# Substitutions in a nanobody designed against a DUF7661 family protein

Target, a DUF7661 family protein from Pseudomonadota: MKFDIYGRFKVEVRRENDSWIVYRSELGKRSRLYDIVVPPDLMEGEIATYLDDIFHEYARYGESVEVLGD

Starting binder, a 124-residue nanobody (VHH): QVQLVESGGGLVQTGDSLRLSCAASGRTEDTNAMGWFRQAPGKERELVAAILTRSGYTYYADFAKGRFTISRDNAKNMLYLRMSSLKPEDTAVYYCAAARSPIRYYSAEYYDYWGQGTQVTVSS

Computed backbone of the complex, before any changes:
């Protein structure tokens, strides 16, 4: 799943080996973000809210974490 | 400034339950994560559990899963840790902590405010 963080950067969260792994996504490149922990027991639908919580200090009024579709 | 005061520690026996409390005061609206950490003699301070204050999401260290429960009473500015099935390995000083930045809530070095700790001792 891909997410837009407040219109500033994008992350991809992938289910790998019963864990959620977070990648920074930029222009065809994908690098793992080791500092971002997504708990393995979160359901897919809960991830956007979780990311909004942990990244909230970067949010300005009215900005949100958006799920990106393909 | 945020002030944190822990209570509820003590001496208990293996298998007992105990509830720790943490009273938060001051500018608590500036904090976005709270947690319990513990430190046994000669060891580094380690995360027990954390809670993200906006969503209420809770995170547990592996040793705490299934035995410990973190919770928060927003109206009272209280943080709790219910500990059950206690073992001698849980013997430590337990600290309440709060962080302005929640992004690294799992790491002690990113917490800005700390209580003075409450001793929990679990005998055989």
């Amino acid at each position: 799943m891909k997410f837009d963080i407040y219109g500033r950067f994008k992350v991809e969260v992938r289910r790998e080996n019963d864990s959620w792994i977070v990648y920074r996504s930029e222009l065809g490149k994908r690098s793992r973000l080791y500092d971002i922990v997504v708990p393995p027991d979160l359901m897919e639908g809960e991830i956007a809210t979780y990311l909004d919580d942990i990244f909230h200090e970067y949010a300005r009024y009215g900005e949100s974490v958006e799920v990106l579709g393909d | 400034q945020v002030q944190l005061v822990e209570s509820g520690g003590g001496l208990v026996q293996t298998g007992d339950s105990l509830r720790l409390s943490c009273a938060a005061s001051g500018r608590t609206e500036d904090t976005n994560a709270m947690g319990w950490f513990r430190q046994a003699p000669g060891k580094e301070r380690e995360l027990v559990a954390a809670i993200l204050t906006r969503s209420g999401y809770t995170y547990y260290a592996d040793f705490a899963k299934g035995r410990f429960t973190i919770s928060r009473d927003n109206a009272k500015n209280m943080l709790y840790l219910r500990m059950s099935s206690l073992k001698p390995e849980d013997t430590a000083v337990y600290y309440c902590a709060a962080a302005r930045s929640p992004i690294r809530y799992y790491s002690a070095e990113y917490y800005d405010y700390w209580g003075q700790g409450t001793q929990v001792t679990v005998s055989s």

The target site comprised loop residues Y34, D35, I36, V37, P39, P40 and L42 and helical residues E46, T49, Y50 and D52 through Y58, a mixture of hydrophobic and acidic side chains. Numbering runs sequentially along each chain, without an antibody scheme. All structures and effects on binding were computational predictions, not measurements. The starting design could not be placed on the target with confidence.

## S55T and S101G

Binding was predicted to go down with S55T in CDR2 and S101G in CDR3. The first added a methyl group beside a hydroxyl, and the second removed a side chain. Neither parent nor mutant had a reliable pose, so no contact explained the decline.

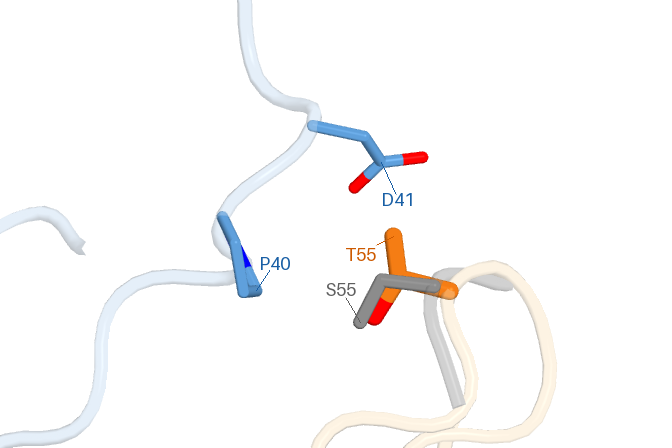
S55T near target P40 and D41, with the old binder laid onto the new pose, the old side chain in gray, the new in orange and target residues in blue. Here and below, any dashes link polar atoms that lie close in one sampled model; the text follows the consensus of the predictions, so the two can differ.

## S55N and Y106G

The mutant carrying S55N and Y106G was a weaker predicted binder than the starting design. It gained an amide in CDR2 and lost an aromatic ring in CDR3. Its placement remained uncertain, and the two effects could not be separated.

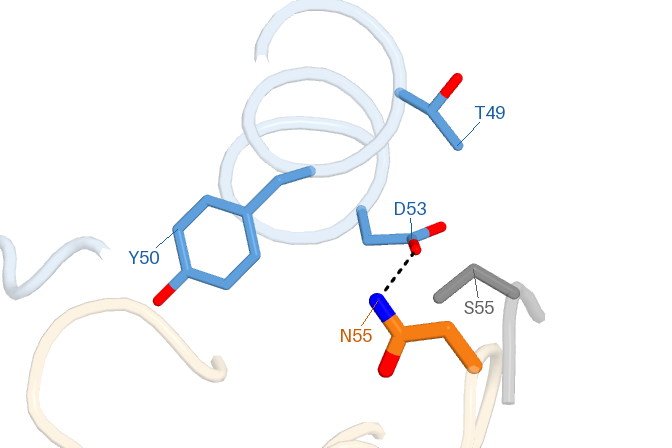
S55N with target T49, Y50 and D53.

## R104E

Relative to the starting design, R104E made the modelled interaction weaker. Turning a positive CDR3 side chain negative might suit an acidic site poorly, although no dependable pose supported that inference.

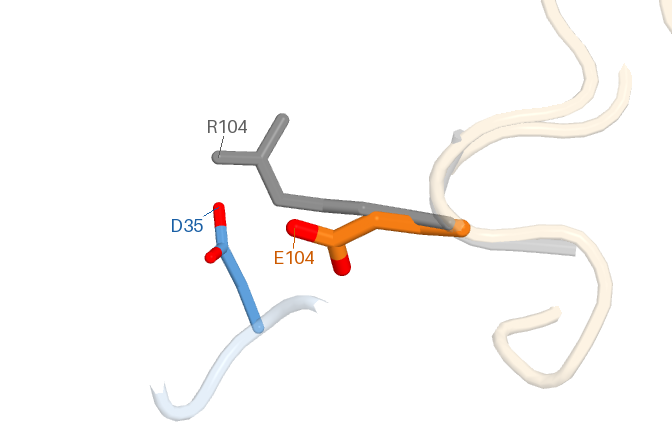
R104E with target D35.

## P102V and Y106I

Together, P102V and Y106I appeared to impair predicted binding. They replaced a rigid proline and an aromatic ring in CDR3 with branched aliphatic residues. The binding geometry stayed unresolved, and neither substitution could be singled out.

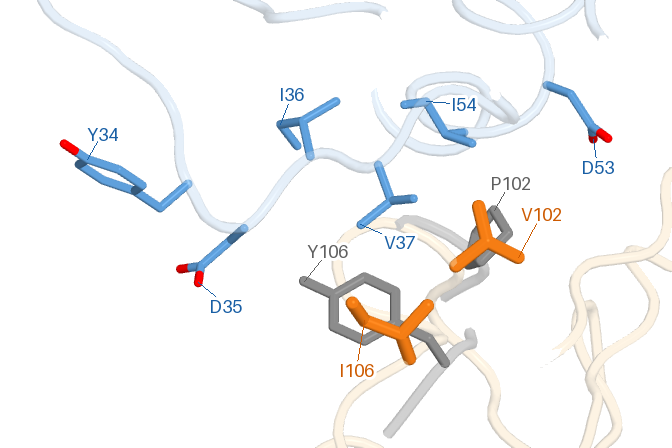
P102V and Y106I with target Y34, D35, I36, V37, D53 and I54.

## Y57L

With Y57L, computed binding went down. This CDR2 substitution exchanged a phenol for a smaller, wholly nonpolar side chain, but yielded no trustworthy contacts to interpret.

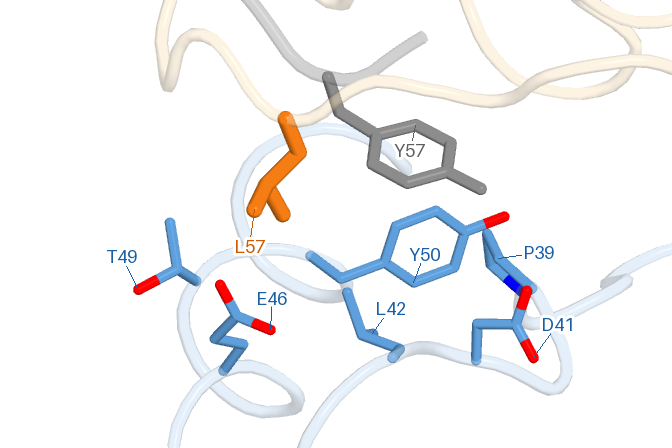
Y57L with target P39, D41, L42, E46, T49 and Y50.

## Y105F

Set against the starting design, the Y105F mutant was predicted to bind more weakly. It kept the CDR3 ring and lost only the hydroxyl, hinting at a role for that group, though the pose was again uncertain.

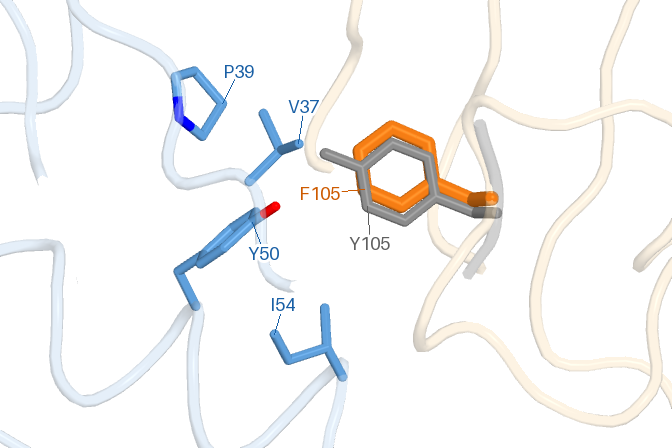
Y105F with target V37, P39, Y50 and I54.

## Y57I

Y57I made the predicted interaction far stronger, and this mutant became the best design so far. A confident pose emerged, with binder I57 in CDR2 lying against target L42, T49 and Y50. An aliphatic side chain suited that largely nonpolar patch, but hydrophobicity alone could not explain the gain, since leucine had fared worse than tyrosine. Isoleucine branches closer to the backbone, and that shape probably fitted the patch or steadied the loop.

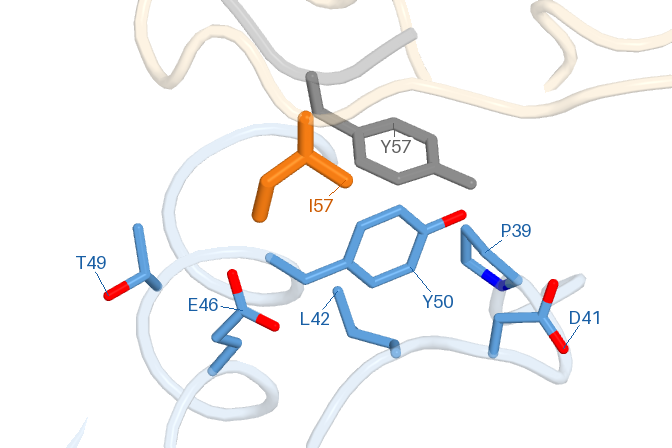
Y57I with target P39, D41, L42, E46, T49 and Y50.

## Y105T

Modelled on the Y57I background, Y105T appeared to impair binding severely. Binder Y105 had rested against target Y50 and formed hydrogen bonds with that residue and the backbone of target V37. With threonine, the confident pose disappeared. Since phenylalanine had also ranked lower, albeit in the starting background, the position seemed to need both the ring and a hydroxyl at its tip.

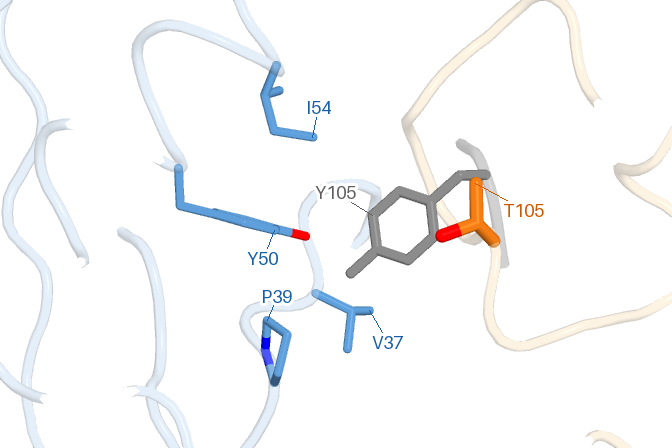
Y105T with target V37, P39, Y50 and I54.

## Y59W

Predicted binding fell sharply with Y59W. In CDR2, the tyrosine had covered target V37 and P39, and tryptophan extended this contact to target V38 and P40. Elsewhere, however, binder R54 lost its packing on target D53, and binder Y105 lost its hydrogen bonds to target Y50 and the V37 backbone. The larger ring may have shifted the binder, gaining local contact at the expense of the wider interface.

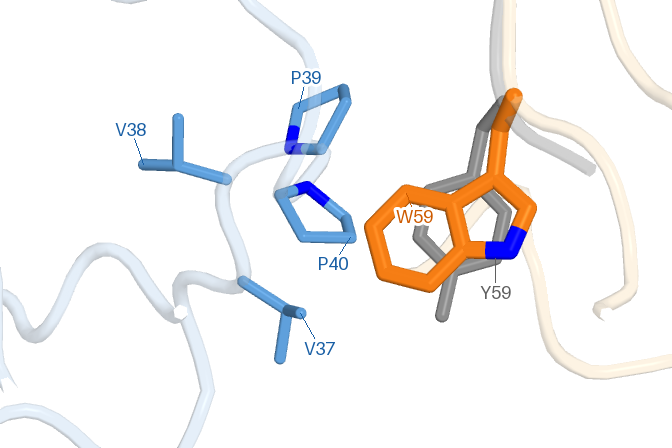
Y59W with target V37, V38, P39 and P40.

## L52F

The L52F mutant was a far weaker predicted binder than the best design so far. Phenylalanine met target Y50 and D53, as leucine had, but the rest of CDR2 rearranged. Binder R54 gained a backbone hydrogen bond to target D53, binder S55 reached target T49, and binder I57 reached target E46. Meanwhile, binder R54 and S55 stopped packing on target D53, and binder Y59 left target V37. The ring was plausibly too bulky to preserve the earlier fit.

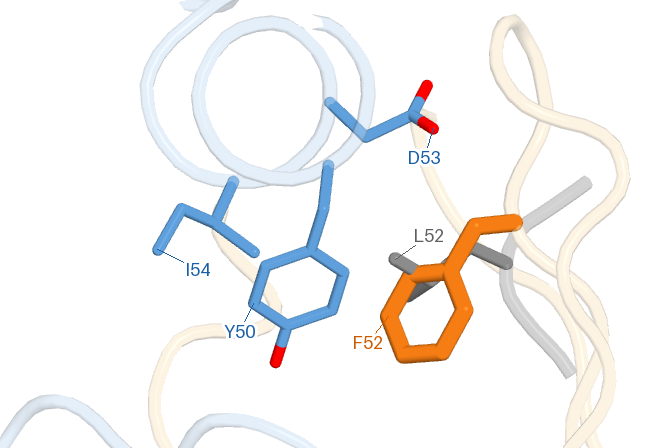
L52F with target Y50, D53 and I54.

## S101H and I103L

S101H and I103L together made the computed interaction stronger, and both were carried forward with Y57I. In CDR3, binder H101 kept the hydrogen bond that serine had made to target E57 and also packed against that residue. Binder I103 had contacted target Y58, whereas L103 settled among target I36, I54 and F55, a hydrophobic cluster well suited to leucine. Either change could have supplied the gain. Binder Y105 lost its hydrogen bond to the target V37 backbone, suggesting that this particular bond was dispensable.

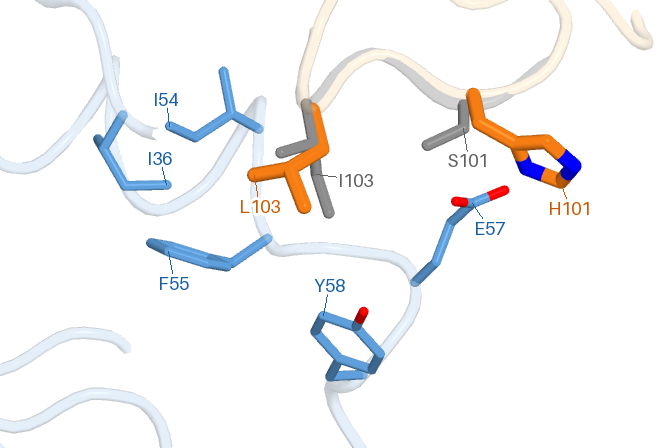
S101H and I103L with target I36, I54, F55, E57 and Y58.

## L52V

In the model, L52V greatly impaired binding. Binder L52 had lain against target Y50 and D53, and shortening it to valine left no reliable pose. With both a larger and a smaller hydrophobic residue faring much worse, this CDR2 position appeared to demand the reach and shape of leucine.

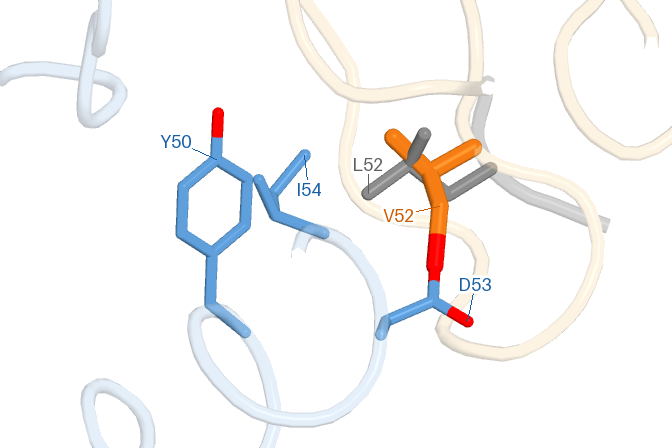
L52V with target Y50, D53 and I54.

## S107R

Predicted binding went up with S107R, which joined the best design so far. Neither serine nor arginine at this CDR3 position touched the target consistently, but binder Y105 gained packing against target I54. The effect may have been indirect, through loop conformation or added positive charge near an acidic site; the contacts did not establish a cause.

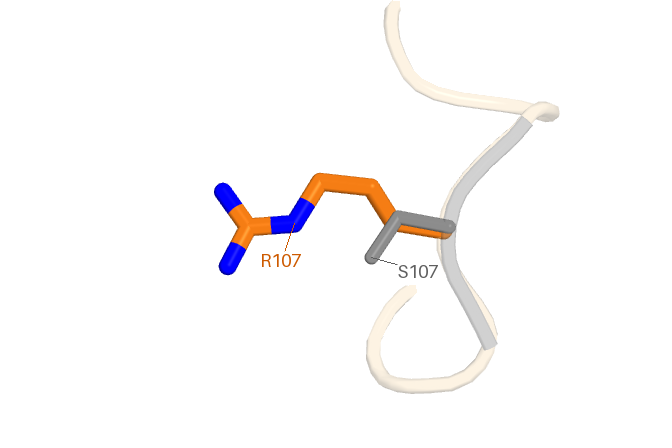
S107R, with no target residue close enough to be drawn.

## T53P

The T53P mutant was predicted to bind about as well as the best design so far and was not retained. Neither residue made a lasting contact with the target, and CDR2 apparently tolerated the backbone constraint of proline.

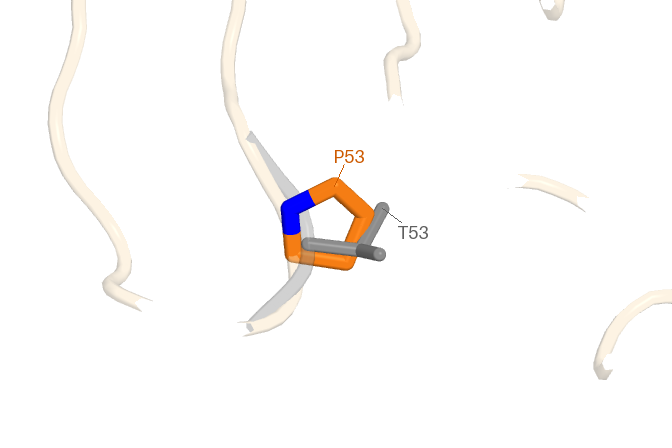
T53P, with no target residue close enough to be drawn.

## M34L

M34L made the modelled interaction neither appreciably stronger nor weaker, and methionine was kept. This CDR1 position had no persistent target contact before or after, consistent with little effect from a conservative hydrophobic exchange.

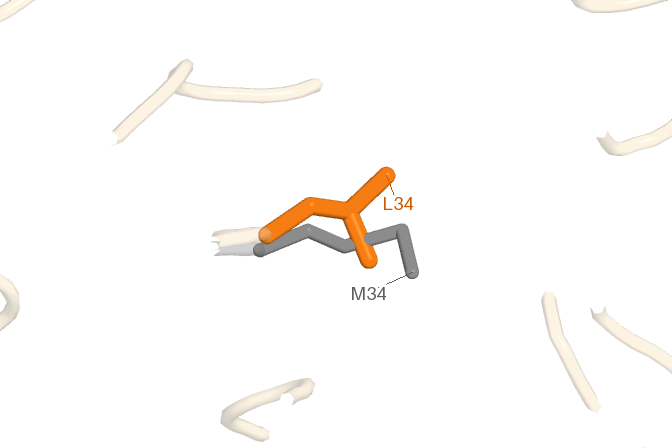
M34L, with no target residue close enough to be drawn.

## R100V

R100V appeared to leave predicted binding essentially unaffected and was not carried forward. Arginine and valine at this CDR3 position both only grazed target E57, so the positive charge probably contributed little despite the nearby acid.

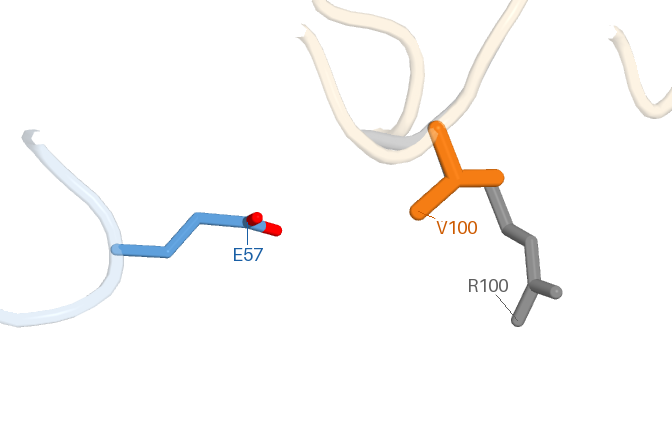
R100V with target E57.

## The final design

The best design overall carried Y57I, S101H, I103L and S107R. It was predicted to bind far better than the starting design, with a confidently modelled interface.

Final sequence: QVQLVESGGGLVQTGDSLRLSCAASGRTEDTNAMGWFRQAPGKERELVAAILTRSGITYYADFAKGRFTISRDNAKNMLYLRMSSLKPEDTAVYYCAAARHPLRYYRAEYYDYWGQGTQVTVSS

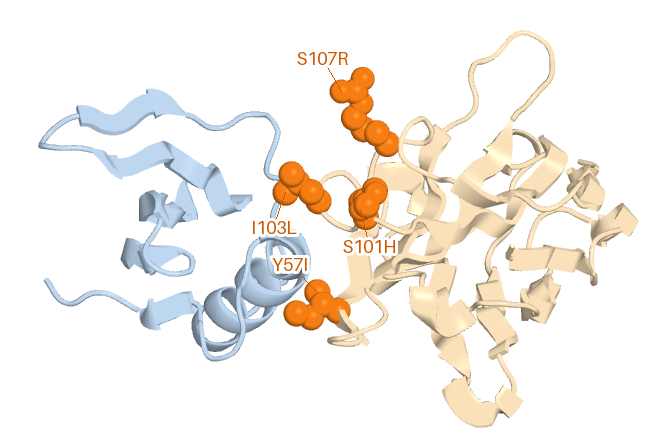
The whole final complex, with the target in pale blue, the binder in pale orange and the side chains that differ from the start as orange spheres.

## What this target wants from a binder

The predictions favored closely fitted side chains around target Y50: isoleucine at binder position 57, also reaching target L42; leucine at 52, also meeting target D53; and tyrosine at 105, hydrogen bonding to target Y50 and packing on it and target I54. Tyrosine was preferred to tryptophan at binder position 59, over target V37 and P39.

In CDR3, the models favored histidine at 101 against target E57, paired with leucine at 103 among target I36, I54 and F55. Arginine at binder position 107 helped without steady contact.

Other contacts in the final model were less well tested. Binder R104 formed a salt bridge with target D35, while binder Y106 hydrogen bonded to the backbone of that residue and packed on target V37. Binder S55 hydrogen bonded to target D53, and binder N32, R54 and P102 lay against target H56, with R54 also touching target D53 and P102 target I54.

The predictions argued against phenylalanine or valine at binder position 52, tryptophan at 59 and threonine at 105, and, from uncertain poses, against leucine at 57, glutamate at 104 and phenylalanine at 105. The substitutions tried at binder positions 34, 53 and 100 made little difference. Overall, the models favored side chains that fitted their own patch while preserving the surrounding interface, and added bulk alone was no guide to improvement.